Mutating a nanobody against an Xcc1710-like domain-containing protein

The target is an Xcc1710-like domain-containing protein: MPLNQEHPDYTYALRAADGRHAKVNEQILQQSFILMPDELVEHWPVPSLGQLQPAHMDAVLALNPAVILLGTGERQQFPSTDVLAACLTRGIGLEAMTNAAAARTYNVLASEGRRVALAMIVGG

The starting binder is a nanobody (VHH): EVQLQASGGGLVQAGGSLRLSCAASRSDLEYNRRGWYRQAPGKQRELVASINKNGIANYPDSVKGRFAISRDNAENTVYLQMNSLKPEDTAVYYCNTVSKDAELFWGQGTQVTVSS

This is the structural model for those sequences.
């Protein structure tokens, strides 16, 4: 069985990610961004987890995801309960993890045809 | 700054059709996801259609098969064709977009009223 089955509707892949940069296909991103399998929002104005407010999730939720992955940088950190509530009141789960883990999880979910949104904090 | 101009609302009999339009003032929005939402009195605003930059649409089950979103990138305009309208579709309809810089813009609402 091939390990890397091709899935339709999957345009963007995470090639690399850490706390300072991410490589989306051939594009290097050095600031926070939002990614869907079919859409890249290149600038998400959240330079660090400590600056993340519930209102910042509005743009993520407007992409109509089924699940949100929050990349918190080099180490796992947890967003405030207010940020979690902003997603949960819309019925959308949010999973916080390192940027490296979020990139791997995003690639898996996107390859499965899931409407995953990756909100990745970079530079902080 | 983006201005979204929604039009096409009105009063229609049940079973009828309406076509909503949402024109945007910025050309770079042809690359952004566009959406239509509605809000009935006493209810939360809900998504009724979205369309990505490649023309792929999404709908909740409540309107699937009756509503169709489309985009005309040359006119920077998104349309919502609403067919087989029901009284339950009565609401104020809003369009939005998300820019490549995570900016969320909303248009003014347009009233759709479906009489029985």
């Amino acid at each position: 069985m091939p390990l890397n089955q091709e899935h339709p509707d999957y345009t963007y892949a995470l090639r690399a990610a850490d706390g300072r940069h991410a490589k989306v296909n051939e594009q290097i991103l050095q600031q926070s961004f939002i990614l869907m399998p079919d859409e890249l929002v290149e600038h998400w104005p959240v330079p660090s987890l400590g600056q993340l407010q519930p209102a910042h999730m509005d743009a993520v939720l407007a992409l109509n995801p089924a699940v949100i992955l929050l990349g918190t940088g080099e180490r796992q950190q947890f967003p405030s309960t207010d940020v979690l509530a902003a997603c949960l009141t819309r019925g959308i789960g949010l999973e916080a993890m390192t940027n490296a883990a979020a990139a791997r999880t995003y690639n898996v979910l996107a390859s499965e045809g899931r409407r995953v949104a990756l909100a990745m904090i970079v530079g902080g | 700054e983006v201005q979204l101009q929604a039009s096409g609302g009105g009063l229609v009999q049940a079973g009828g059709s309406l076509r909503l339009s949402c024109a945007a003032s910025r050309s770079d929005l042809e690359y952004n996801r566009r959406g239509w939402y509605r809000q009935a009195p006493g209810k939360q605003r809900e998504l009724v259609a979205s369309i990505n930059k490649n023309g792929i649409a999404n709908y909740p089950d409540s309107v699937k098969g009756r509503f169709a979103i489309s985009r005309d990138n040359a006119e920077n305009t998104v349309y919502l064709q609403m067919n087989s309208l029901k009284p339950e579709d009565t609401a104020v309809y809003y369009c939005n977009t998300v820019s490549k810089d995570a900016e969320l813009f909303w248009g003014q609402g347009t009233q759709v009223t479906v009489s029985s």

The site combines a largely acidic stretch of strand and loop, from the target's Asp38 to Trp44, with a helix carrying Asp58, Ala62 and Leu63, and the loop residues Asn64 and Arg115. The nanobody meets it with all three binding loops (CDR1, CDR2 and CDR3) and part of its framework. Numbering is sequential along each chain and follows no antibody scheme.

All structures and binding effects described here are computed, not measured. Each design mutates the template, the best binder so far, which is initially the starting nanobody.

The first design is R33L+K53T. Arg33 in CDR1 forms salt bridges with the target's Asp38 and Glu39, hydrogen-bonds to the Glu39 backbone and rests against Leu63, though it lies near the like-charged Arg115. Lys53 in CDR2 only grazes target Tyr12. This variant's predicted binding is far weaker than the template's. Leu33 holds no steady contact and the nanobody shifts, with Thr53 reaching the target's Asp38 backbone and Glu39, and binder Arg34 pairing with that glutamate. Losing the Arg33 salt bridges is a likely cause, although neither mutation is isolated.

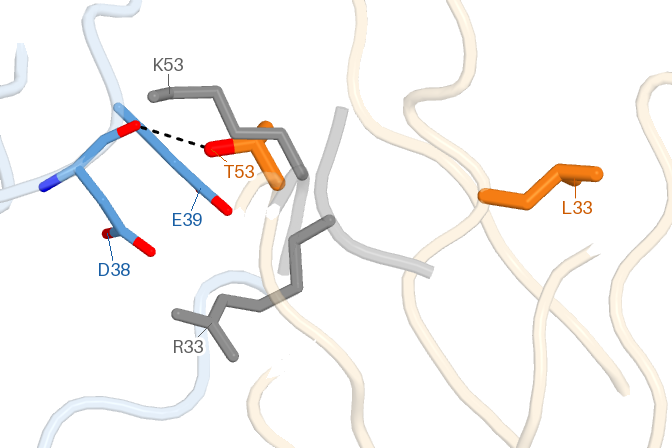
R33L+K53T near target Asp38 and Glu39, with the old binder laid onto the new pose, old side chains gray, new ones orange and target residues blue. Throughout, dashed lines are the polar contacts of just the one model drawn; the text follows the consensus of the predictions, so the two can differ.

N96K changes a CDR3 asparagine that lightly brushes target Ala62. With it, the binder is expected to bind less avidly. Lys96 lies against that alanine, but binder Val98 loses contact with target Leu63, and binder Leu104 with target Ala62. The longer side chain seems to gain its contact at the expense of its neighbors' hydrophobic packing.

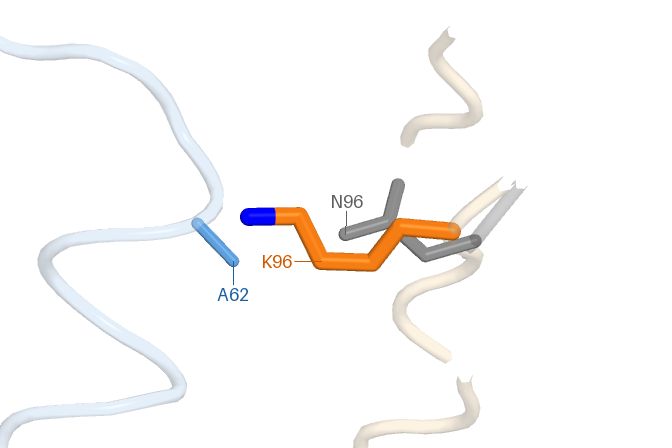
N96K beside target Ala62.

D101Y replaces a CDR3 aspartate that leans on target His43. The modeled complex suggests that binding is essentially unchanged, so the template stays. Tyr101 leans on the same histidine, which implies that this contact does not need a negative charge.

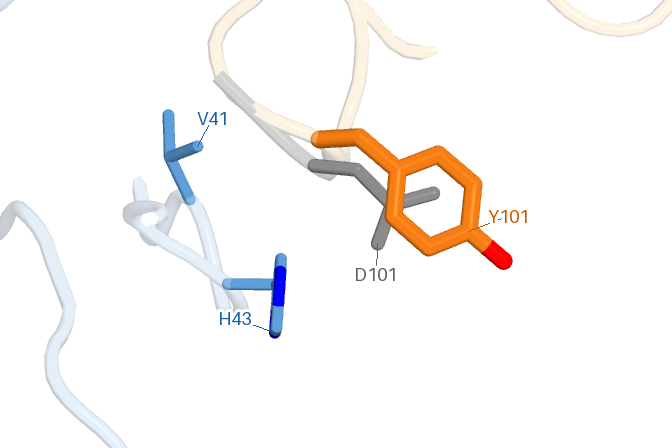
D101Y with target Val41 and His43.

K100Y+L104Y puts two aromatic rings into CDR3. Lys100 makes backbone-to-backbone hydrogen bonds with the target's Glu42 and His43, while Leu104 sits against Asp58 and Ala62 of the target helix. Predicted binding for this pair is much weaker than for the template. No reliable bound arrangement emerges, so there are no new contacts to inspect, and either tyrosine could be responsible.

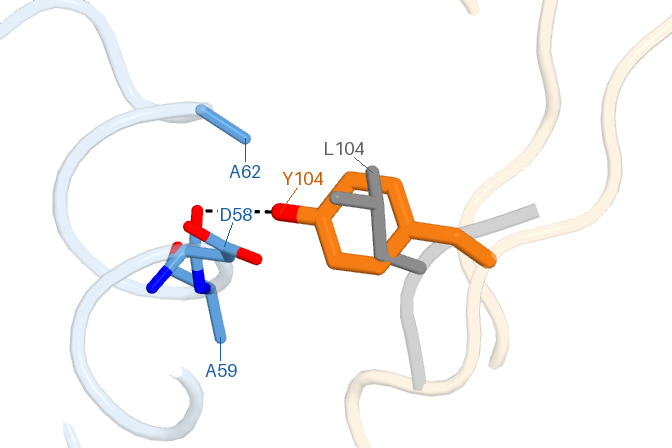
L104Y with target Asp58, Ala59 and Ala62.

A102I enlarges a CDR3 alanine that touches target Trp44 and shares a backbone hydrogen bond with target His43. The binder is now expected to bind far less avidly, and it cannot be placed on the target with confidence. Backbone pairing holds this position close to the target, plausibly leaving room for a methyl group but not a branched side chain.

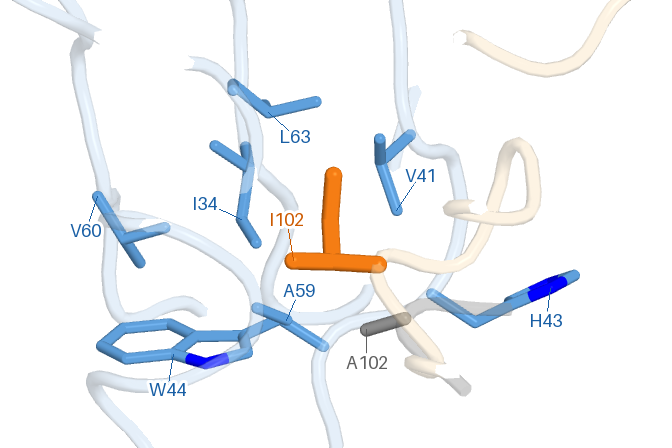
A102I laid onto the template's pose, among target residues including Ile34, His43, Trp44 and Leu63.

V98L+L104K alters two CDR3 residues facing the helix: Val98 contacts target Leu63, and Leu104 contacts target Asp58 and Ala62. Modeling suggests that the pair greatly loosens binding, leaving no well-defined complex. Lysine might seem a natural partner for the target's aspartate, but it replaces a branched hydrophobic contact, and the larger Leu98 may crowd the helix. The two effects cannot be separated.

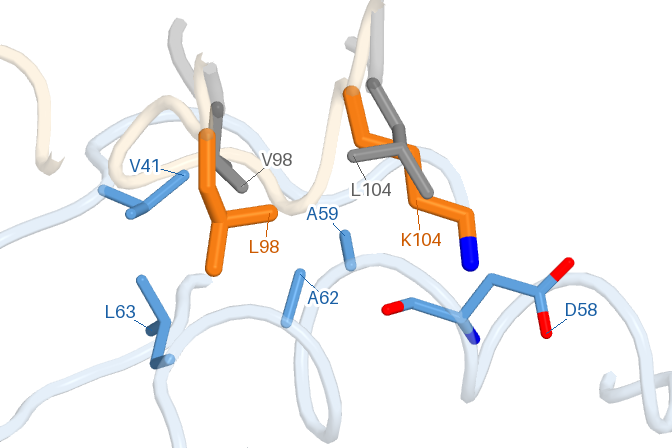
V98L+L104K laid onto the template's pose, with target Val41, Asp58, Ala59, Ala62 and Leu63.

V98S swaps the same valine, next to target Leu63, for a small polar residue. This variant's computed binding falls far below the template's, and its placement is uncertain. Here the mutation stands alone, and it suggests that the target's leucine needs a nonpolar partner, which serine cannot supply.

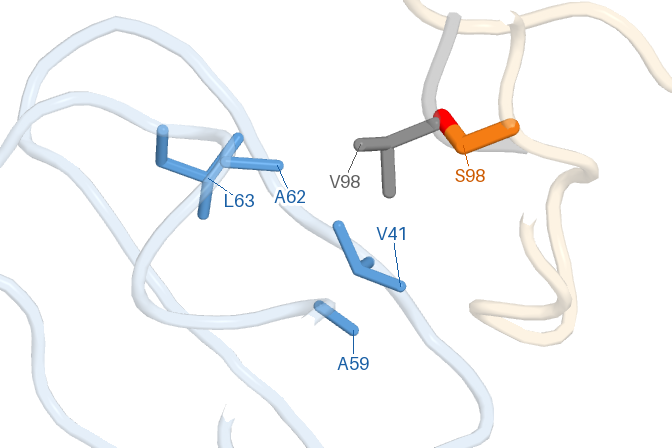
V98S with target Val41, Ala59, Ala62 and Leu63.

A102M+L104Q changes the alanine beside target His43 and Trp44 together with the leucine on target Asp58 and Ala62. With both mutations, the binder is predicted to bind much less avidly and finds no convincing orientation. Methionine may be too large despite its flexibility, or glutamine too polar for the helix surface, or both.

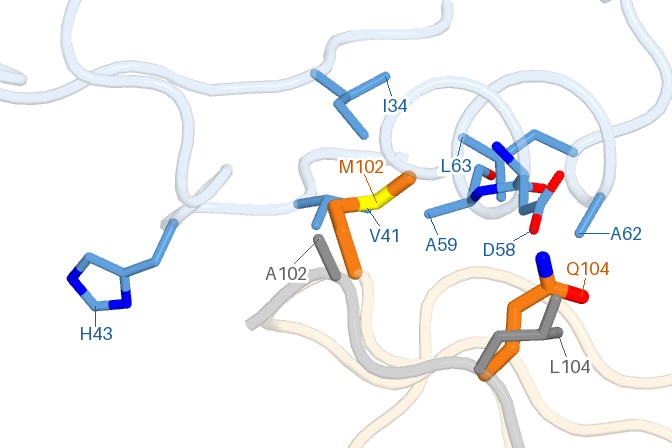
A102M+L104Q laid onto the template's pose, with target residues including His43, Asp58, Ala62 and Leu63.

N96R+A102N replaces Asn96, in marginal contact with target Ala62, and Ala102, paired with the backbone of target His43. The calculation points to a sharp loosening of binding and yields no trustworthy complex. Arg96 may contribute, but the result fits a size limit at position 102 that applies to polar and nonpolar residues alike.

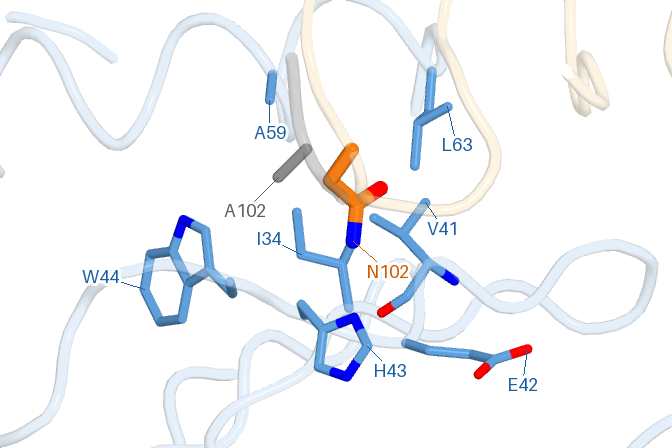
A102N laid onto the template's pose, with target residues including Val41, His43, Trp44 and Leu63.

N32Y moves to CDR1, where Asn32 just reaches target Glu39. Its predicted binding is far weaker than the template's. Tyr32 engages that glutamate no more closely, while binder Lys100 loses its backbone hydrogen bond with target Glu42. The ring may disturb the pairing of CDR3, an example of how a residue with little direct contact can still matter.

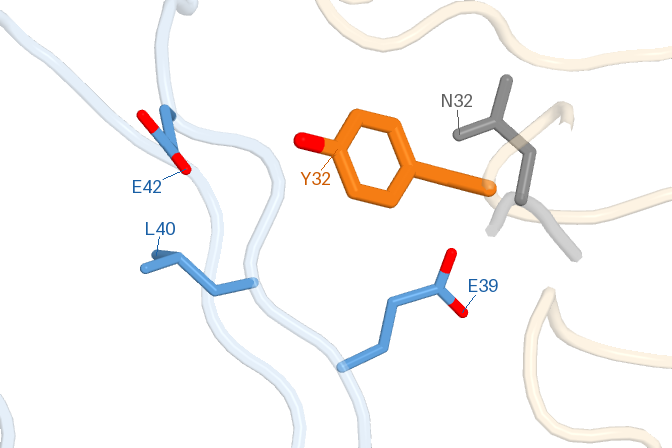
N32Y with target Glu39, Leu40 and Glu42.

N96T+K100M mutates the asparagine at the edge of target Ala62 and the lysine whose backbone bonds to target Glu42 and His43. The binder is expected to hold the target far less avidly, and no dependable structure results. Removing a positive charge near an acidic stretch might matter, as might a change in loop shape, but there are no contacts to settle the cause.

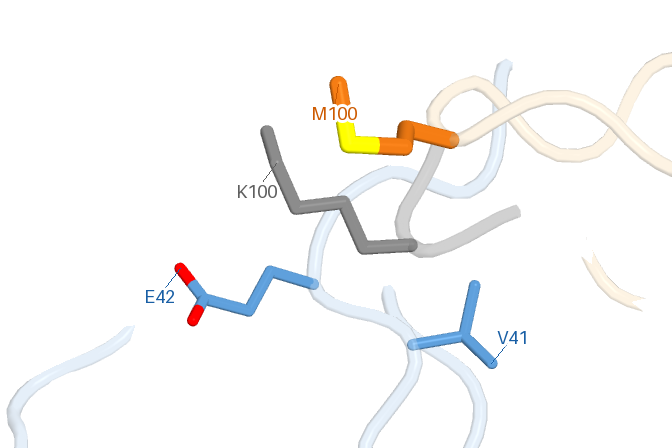
K100M with target Val41 and Glu42.

N58I makes a CDR2 position hydrophobic where Asn58 only skims target Arg115. The modeled complex suggests that this greatly tightens binding, and the design becomes the template. Ile58 settles against the arginine, and binder Ser50 gains a hydrogen bond to target Asn64. Although charged at its tip, arginine has a hydrocarbon stem that can suit a nonpolar neighbor, and this packing probably seats CDR2 more snugly.

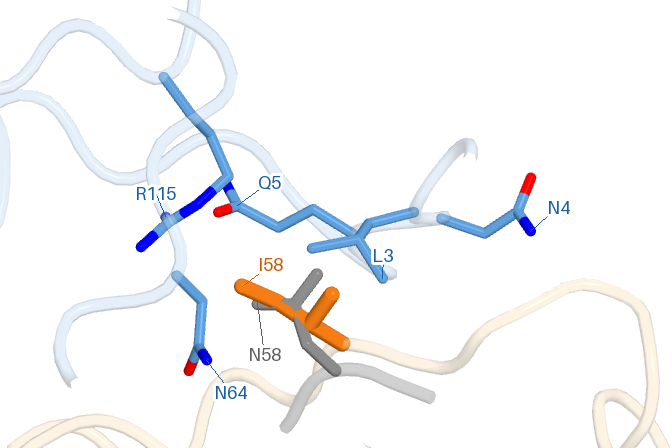
N58I with target Leu3, Asn4, Gln5, Asn64 and Arg115.

N54K+A102Y is made on the template carrying Ile58. Asn54 in CDR2 makes glancing contact with target Thr11, and Ala102 adjoins target His43 and Trp44. This variant's computed binding is much weaker than the template's, with no clear docking position. Lys54 is not tested alone, but tyrosine is another large residue where alanine appears to fill the available space.

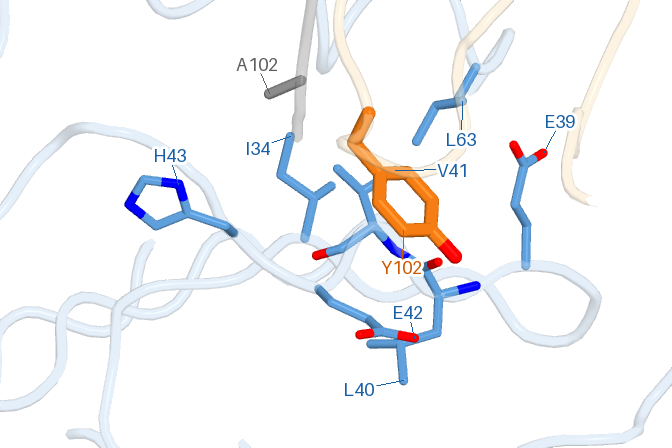
A102Y laid onto the template's pose, with target residues including Ile34, Val41, His43 and Leu63.

K100N+D101Y changes adjacent CDR3 residues. Lys100 pairs with the backbone of target Glu42 and His43, while Asp101, in this template, only brushes the target's Val41, His43 and Pro45. With these mutations, the binder is predicted to bind more avidly, and both join N58I in the template. Asn100 keeps the backbone pairing, adds a hydrogen bond to the backbone of target Glu42 and nestles against that residue, while Tyr101 rests on target His43. The short amide may reinforce the pairing. D101Y alone makes little predicted difference on the starting nanobody, but the template has since changed, so the credit belongs to the pair.

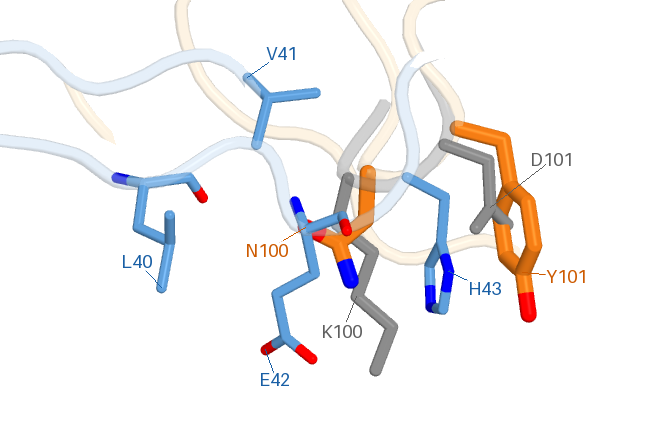
K100N+D101Y with target Leu40, Val41, Glu42 and His43.

D28S+S99T alters Asp28 in CDR1, which has no lasting target contact, and Ser99 in CDR3, which grazes target Val41. The modeled complex suggests about the same binding as the template, and neither mutation is kept. Ser28 remains unengaged and Thr99 touches the valine just as lightly, so the interface apparently gains and loses little.

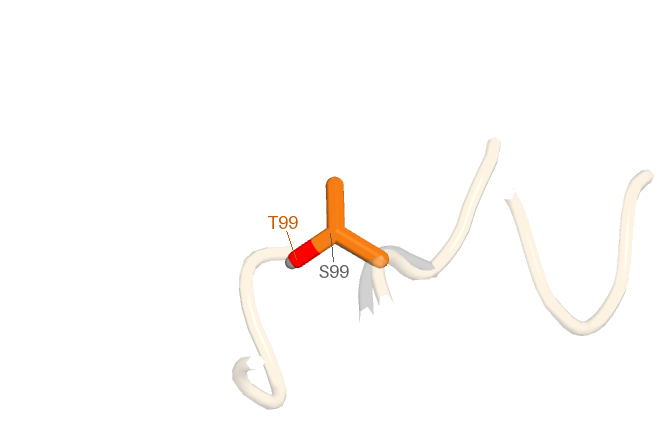
S99T, with no target residue close enough to be drawn.

N96R, now on its own, lengthens the residue that skirts target Ala62. Its predicted binding is weaker than the template's. Arg96 presses against that alanine and hydrogen-bonds to its backbone, and binder Leu104 gains contact with target Ala59. However, binder Ala102 loses its backbone bond to target His43. As with lysine, a long side chain here seems to trade more valuable CDR3 contacts for local ones.

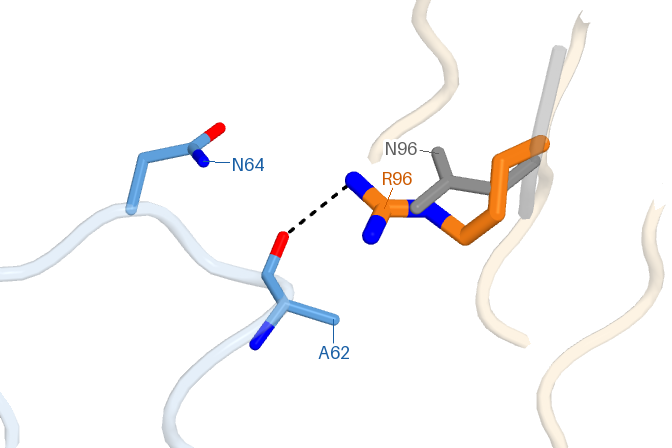
N96R with target Ala62 and Asn64.

The best design overall is N58I+K100N+D101Y, predicted to bind far more strongly than the starting nanobody through a confidently modeled interface: EVQLQASGGGLVQAGGSLRLSCAASRSDLEYNRRGWYRQAPGKQRELVASINKNGIAIYPDSVKGRFAISRDNAENTVYLQMNSLKPEDTAVYYCNTVSNYAELFWGQGTQVTVSS

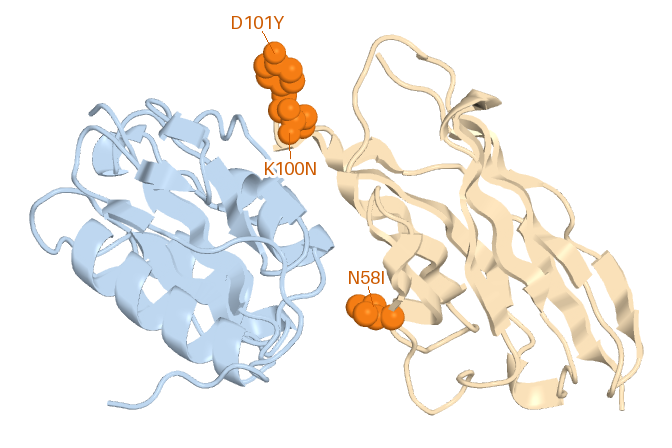
The whole final complex, with the target pale blue, the binder pale orange and the side chains of N58I+K100N+D101Y as orange spheres.

The predictions favor a binder whose CDR3 pairs with the backbone of the target's Glu42 and His43 while covering the nearby helix. Asparagine at binder position 100 with tyrosine at 101 suits that pairing, and position 102 is best left as a small alanine beside target Trp44. The binder's aliphatic Val98 and Leu104 supply the packing against the target's Asp58, Ala62 and Leu63.

Outside CDR3, they favor a positive Arg33 facing target Asp38 and Glu39, and small amides at 32 and 52 that hydrogen-bond to the target's Leu40 backbone and Asp38, respectively. A hydrophobic Ile58 fits against target Arg115 and Asn64, and that asparagine also meets the binder's Leu47 and hydrogen-bonds with its Tyr37 and Ser50.

The predictions argue against larger residues at binder position 102, serine at 98, tyrosine at 32 and long basic side chains at 96. Replacing Arg33 or Leu104 also looks risky, though both are changed only alongside other mutations. A new contact appears most useful when it leaves the backbone pairing and the helix packing intact.